Engineer: An arginine sits on a loop at the edge of this site, beside strands lined with histidines and hydrophobic side chains. The target is an IS200/IS605 family transposase: MRYDLKSSSHSVYSLNYHLILVVKYRRKIFTNQGIIDELKERTRNIAKNYDIQIANQEVDKDHMHILFSSKPTSNLTKFINALKTGTSKSIRHRFDVEDKLWNNVFWSDSYCLITTGEVTLGQLKKYVESQGEDNATNTKNKD

The starting design, and so the current lead, is a 63-residue helical minibinder: SRIERLDALHDAALDLFMELQDRGVDPTLPSSDGEIGRLRELARAAMRVAVRAWEAVQEIKRQ

Here is the predicted structure of the unmutated complex.
């Protein structure tokens, strides 16, 4: 029987990710601080709705990097979809970016998502068997 | 400078990733035999290079 990790919210809930969202065809739309500030603020607000902890956000002219942590039970697909929709809608509403967009498309369909601290199968198994052990493993262990 | 070289590497890796996506290569699908599997592995490698180059630049800027 598979254990349900969403019912275990103790010390092994920090999975770390690096997300890159890219503007469609790398159009340069993040060219003033007002747009950048709106993007970052909206991202933080949306992350709260999905129990995502933002560790860092960096914005370049045509993409953004988001370092965040989540619980094993977090729905990352829903978070990323809400993020793309919500930031696009907010920026289009508040700023005149229409002429910069390719065919009225804001974000590329694809995004880069990579773990920055892997939880091995063995570590996950040990956590489940211990039932709420507080000894979190170092999730930044990469080869 | 190191930052300029790392920025160029990041930009090239991101461009490669985006080009593979435009060609229909989905890096989230499992690896498979043949050319499509190799392209998926390439797209994943491009993602890792872009992330690692960006991280290196941020570390240098902290100094």

Analyst: However believable they look, all structures and outcomes here are computed rather than measured.

Engineer: On the binder's first helix, H10 rests against target H63 and hydrogen-bonds to target H65. What does H10Y do?

Analyst: It ranks lower. The variant has no reliable pose, but tyrosine may be too long to reproduce histidine's hydrogen bond.

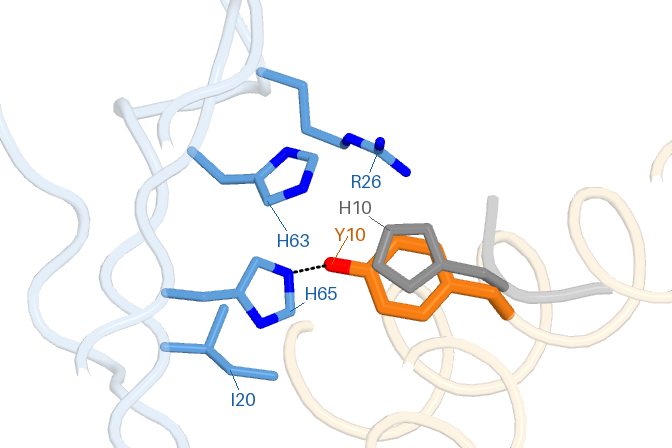
H10Y is shown near target H63 and H65, with the old side chain gray, the new one orange and target residues blue. In every panel, a dashed line is a polar contact in that particular model; the description keeps to bonds found in a majority of the models.

Engineer: A turn along, binder L14 lies against target V22, H63 and that loop arginine, R26. What about L14W?

Analyst: The calculation disfavors it. The binder's placement becomes uncertain, perhaps because tryptophan fits poorly in a space suited to leucine.

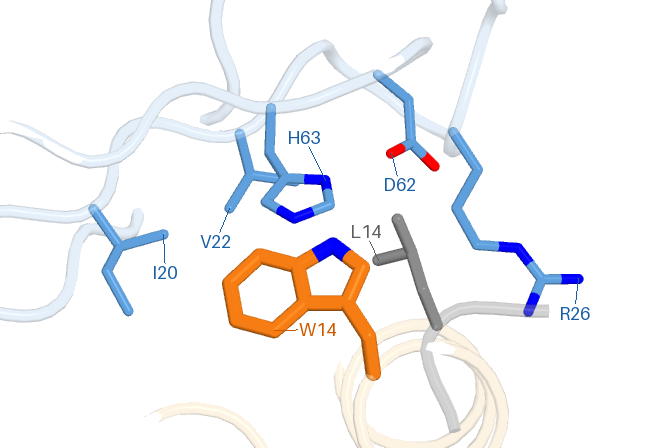
L14W is shown with target V22, R26 and H63.

Engineer: And Q21S with E55Y? Binder Q21 touches and hydrogen-bonds to target S110, while E55, on the second helix, grazes target H18 and T116.

Analyst: The pair is predicted to be neutral. Serine keeps the hydrogen bond, and tyrosine only brushes target L67. The pose shifts and adds packing on target Y25, R26 and S110, without evident benefit.

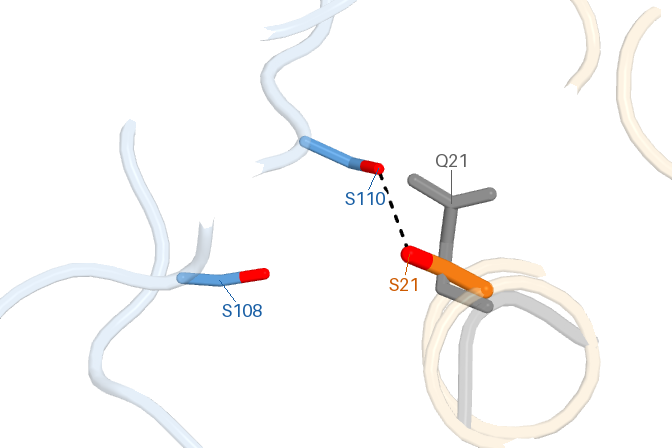
Q21S is shown with target S108 and S110, the old binder overlaid on the new pose.

Engineer: M47, on the binder's second helix, contacts target C112. How does M47V fare?

Analyst: It ranks about level. Valine reaches target C112 and I114, but binder F17 loses target Y111, so gain and loss may cancel.

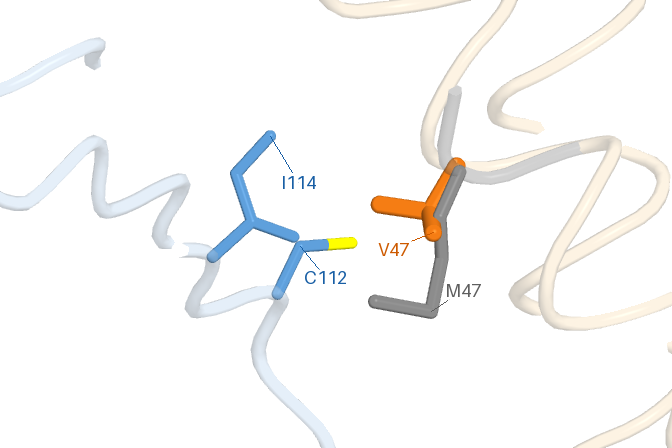
M47V is shown with target C112 and I114, the old binder overlaid on the new pose.

Engineer: What of L14Q with D15Q? The leucine sits against target V22, R26 and H63, and the aspartate forms a salt bridge with R26.

Analyst: That variant is less likely to bind, by the model, and has no dependable pose. Losing hydrophobic packing, the charge pair or both could be responsible.

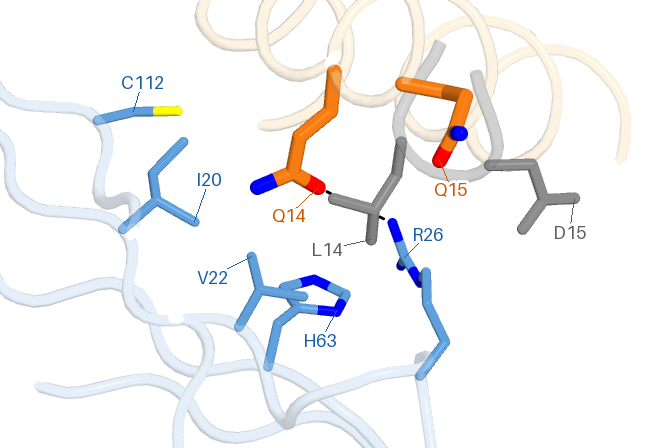
L14Q and D15Q are shown with target V22, R26 and H63.

Engineer: Binder D11 also forms a salt bridge with target R26. Does D11E matter?

Analyst: By the score, it is roughly equivalent. The bridge survives in a shifted pose, though glutamate comes near the like charge of target D60. Either acid seems able to serve here.

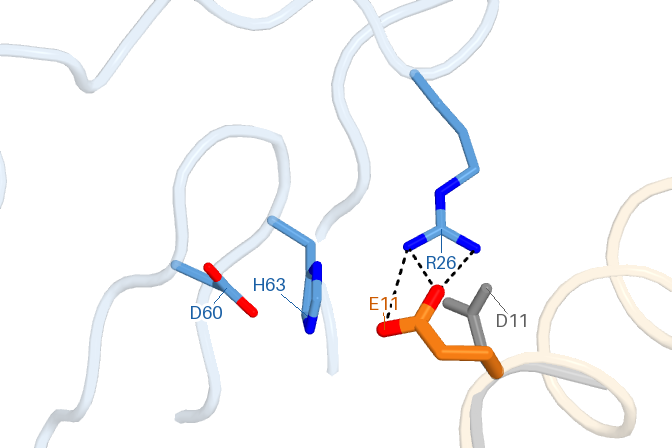
D11E is shown with target R26 and D60, the old binder overlaid on the new pose.

Engineer: Take R52L with W54L. Binder R52 has no stable target contact, whereas W54 lies across target H18, E58, H65 and L67 and hydrogen-bonds to H65.

Analyst: The pair is predicted to be deleterious, and no trustworthy pose emerges. Losing tryptophan's broad ring is the likelier cause, though neither mutation is isolated.

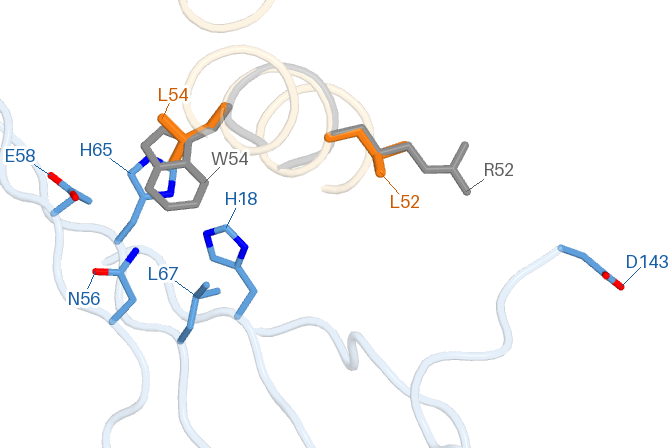
W54L and R52L are overlaid on the earlier pose, with target H18, E58, H65 and L67.

Engineer: Binder Q58 only skims target E58. What happens with Q58A?

Analyst: The ranking hardly moves. Alanine makes no lasting contact, and binder W54 gains a hydrogen bond to target E58. The glutamine appears dispensable in this design.

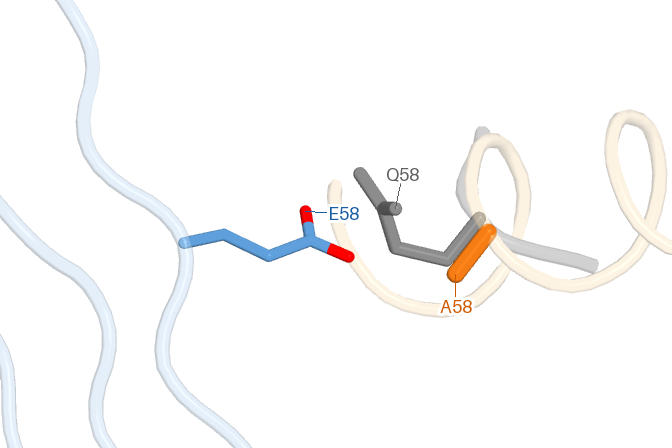
Binder mutation Q58A is shown with target E58.

Engineer: How about D22N with E55N? Binder D22 grazes target Y25, as binder E55 does target H18 and T116.

Analyst: The calculation has no real preference. The pose shifts, with the asparagines just brushing target Y25 and H18, respectively. Both charges probably contribute little.

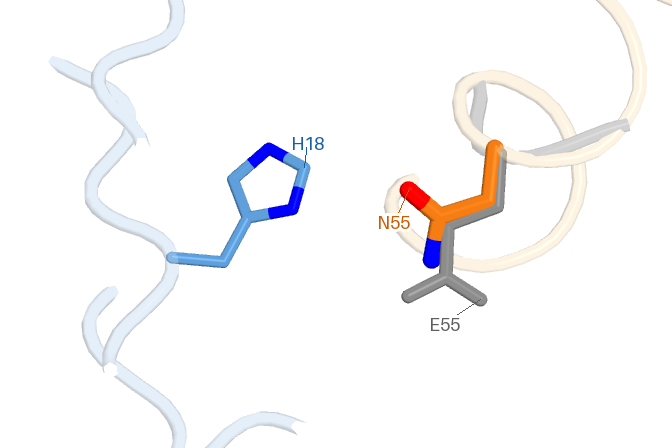
E55N is shown with target H18, the old binder overlaid on the new pose.

Engineer: And R48K with R52Y? Binder R48 scarcely reaches target I114, and R52 has no regular partner on the target.

Analyst: This is predicted to be neutral. Despite a shifted pose, lysine still only grazes I114 and tyrosine finds no steady partner, suggesting that both positions are peripheral.

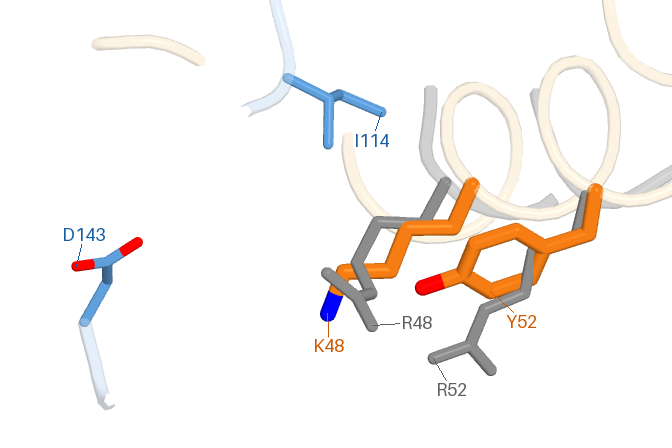
R48K and R52Y are shown with target I114 and D143.

Engineer: Suppose L14W comes with M47F, replacing the leucine on target V22, R26 and H63 and the methionine on target C112.

Analyst: That ranks far lower, with no credible pose. The drop exceeds that of L14W alone, so phenylalanine may add crowding in this combination.

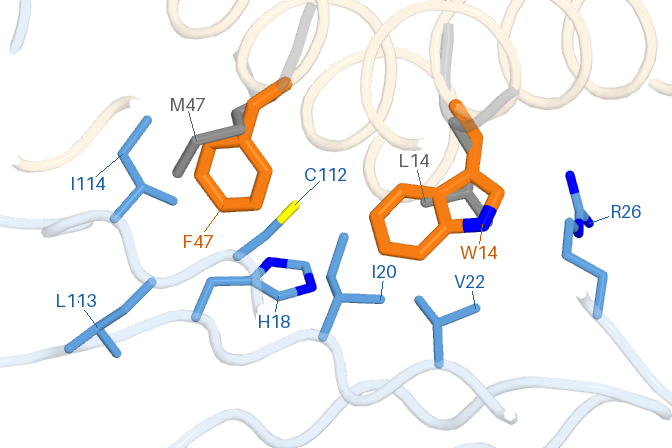
L14W and M47F are overlaid on the earlier pose, with target V22, R26, C112 and I114.

Engineer: What about D15Y with W54A? The aspartate pairs with target R26, and the tryptophan covers target H18, E58, H65 and L67.

Analyst: It is inferior by the score, so the starting design remains the current lead. The pose is unresolved. Removing a salt bridge and removing a large packing surface could each hurt.

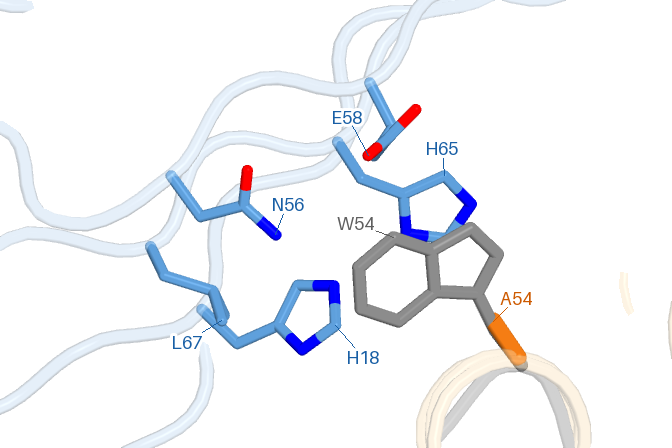
W54A is overlaid on the earlier pose, with target H18, E58, H65 and L67.

Engineer: F17, on the binder's first helix, leans on target Y111 and C112. What does F17W do?

Analyst: It ranks far higher and becomes the current lead. Tryptophan keeps those contacts, extends to target I20 and V22, and hydrogen-bonds to target S110. As the pose shifts, binder M18 meets target R26, binder Q21 hydrogen-bonds to target S108 and the S110 backbone, and binder L14 leaves V22. The indole probably suits this spot because it can span the hydrophobic strand residues while offering its NH to the loop.

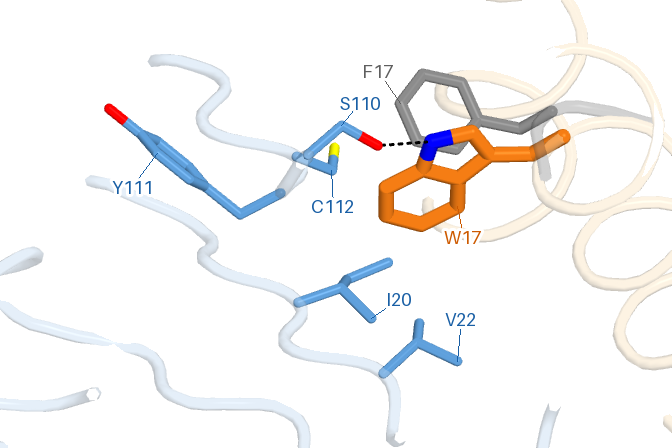
F17W is shown with target I20, V22, S110, Y111 and C112.

Engineer: In this lead, binder L14 contacts target R26 and H63, and binder D22 rests on target Y25. How does L14Y with D22A fare?

Analyst: The calculation strongly disfavors it. Tyrosine adds packing on target V22 and D62 and a hydrogen bond to D62, while alanine loses Y25. The binder moves, gaining contacts with target N56 and H18, but its H10 stops packing against target H63, and its D11 loses both the salt bridge and a backbone hydrogen bond with target R26. Those losses may outweigh the gains, though either mutation could contribute.

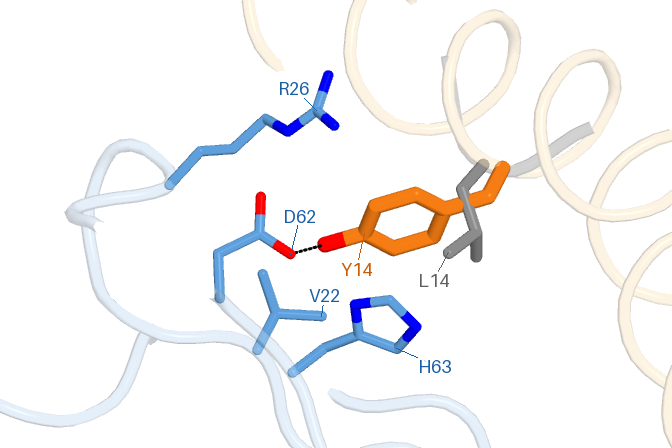
L14Y is shown with target V22, R26, D62 and H63, the old binder overlaid on the new pose.

Engineer: On the binder's second helix, V51 sits against target H18 and I114. What about V51T?

Analyst: It is predicted to be deleterious. Threonine keeps both contacts, and the shifted pose even lets binder E55 hydrogen-bond to target H18. The contacts don't explain the drop, though burying a hydroxyl may be costly.

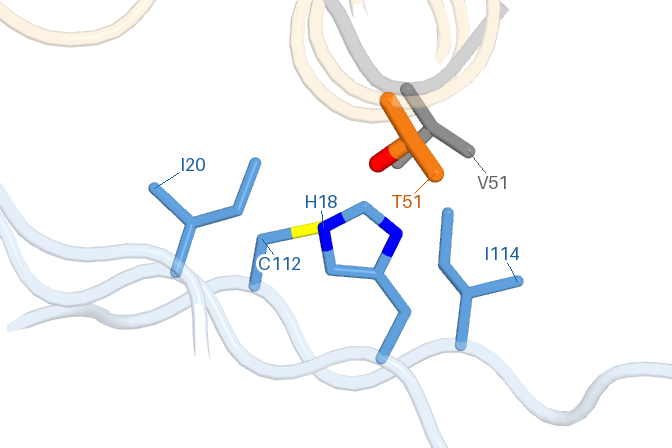
V51T is shown with target H18 and I114, the old binder overlaid on the new pose.

Engineer: And M47Q with E55Q? The methionine touches target C112, and the glutamate skims target H18 and T116.

Analyst: This variant is superior by the score and becomes the current lead, retaining W17. Binder Q47 still contacts C112 and adds a hydrogen bond to the backbone of target Y111, while binder Q55 remains marginal. That bond is a plausible reason, but neither mutation is tested alone.

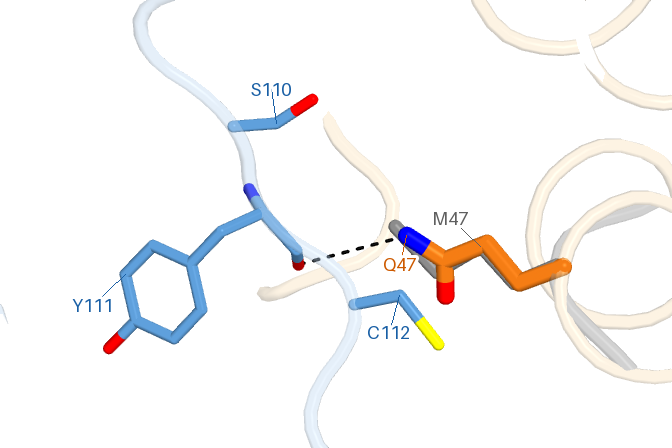
M47Q is shown with target S110, Y111 and C112.

Engineer: What does L14M do, with the leucine still against target R26 and H63?

Analyst: It makes binding less likely, by the model. Methionine contacts target I20, V22 and H63 but leaves R26. Binder M18 loses target S108, binder P27 loses target S110, and binder Q21 trades its hydrogen bond to the S110 backbone for packing. Leucine's compact, branched shape may seat the helix better than any replacement tried.

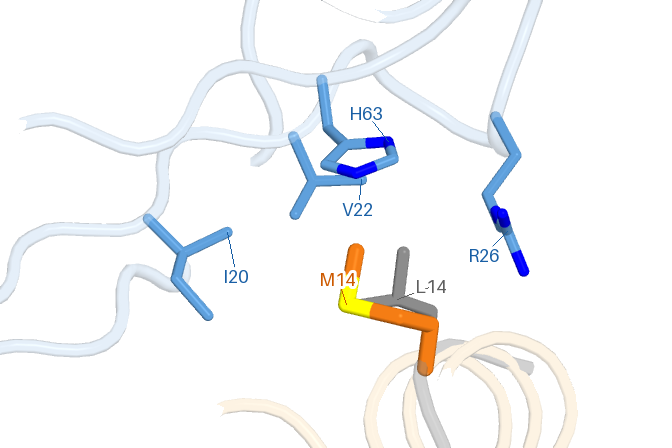
L14M is shown with target I20, V22, R26 and H63.

Engineer: Consider W17L with Q58K. Binder W17 spans target I20, V22, Y111 and C112 and hydrogen-bonds to S110, while binder Q58 now hydrogen-bonds to target E58.

Analyst: It ranks far lower. Leucine retains only C112, while lysine lies against E58 and forms a salt bridge. Binder L14 and M18 find other contacts, but both leave target R26. Losing the indole probably costs more than the new charge pair returns, though the mutations aren't separated.

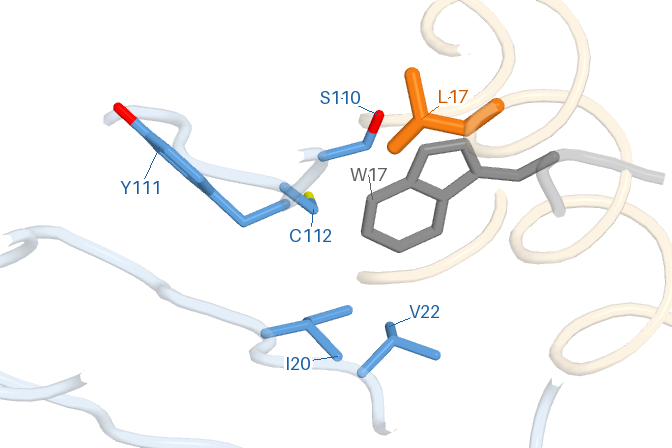
W17L is shown with target I20, V22, S110, Y111 and C112.

Engineer: Which design is best overall?

Analyst: The one carrying F17W, M47Q and E55Q, which ranks far above the start and has a confidently predicted interface: SRIERLDALHDAALDLWMELQDRGVDPTLPSSDGEIGRLRELARAAQRVAVRAWQAVQEIKRQ

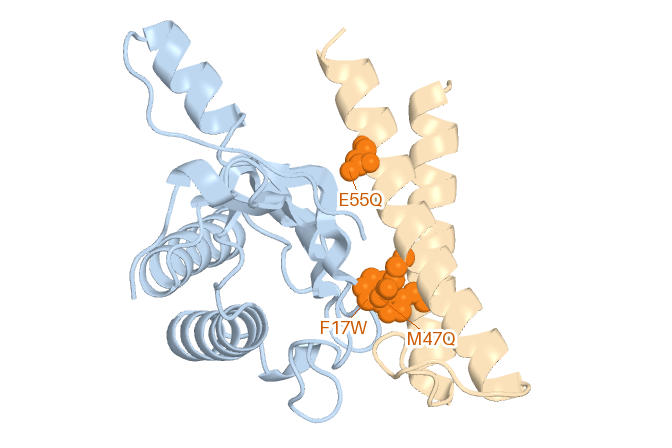
The final complex is shown with the target pale blue, the binder pale orange, and the side chains from F17W, M47Q and E55Q as orange spheres.

Engineer: So what does this target want from a binder?

Analyst: The predictions most clearly favor tryptophan at binder position 17, covering target I20, V22, Y111 and C112 and hydrogen-bonding to S110. On the same helix, they favor histidine at 10 against target H63 and H65, and leucine at 14. The best design also keeps acids at 11 and 15 facing target R26, with binder M18 and Q21 engaging the target's loops.

On the second helix, they favor nonpolar valine at 51. Paired mutations also suggest tryptophan at 54 to cover the target's strands, and glutamine at 47 to reach the backbone of target Y111. Binder positions 48, 52 and 55 look tolerant.

They disfavor tyrosine at 10, threonine at 51, and tryptophan or methionine at 14. Variants that put tyrosine or glutamine at 14, remove the acid at 15, or shrink either interface tryptophan also rank lower, though always with another mutation present. Added contacts alone don't promise better predicted binding, especially when they come at the expense of target R26.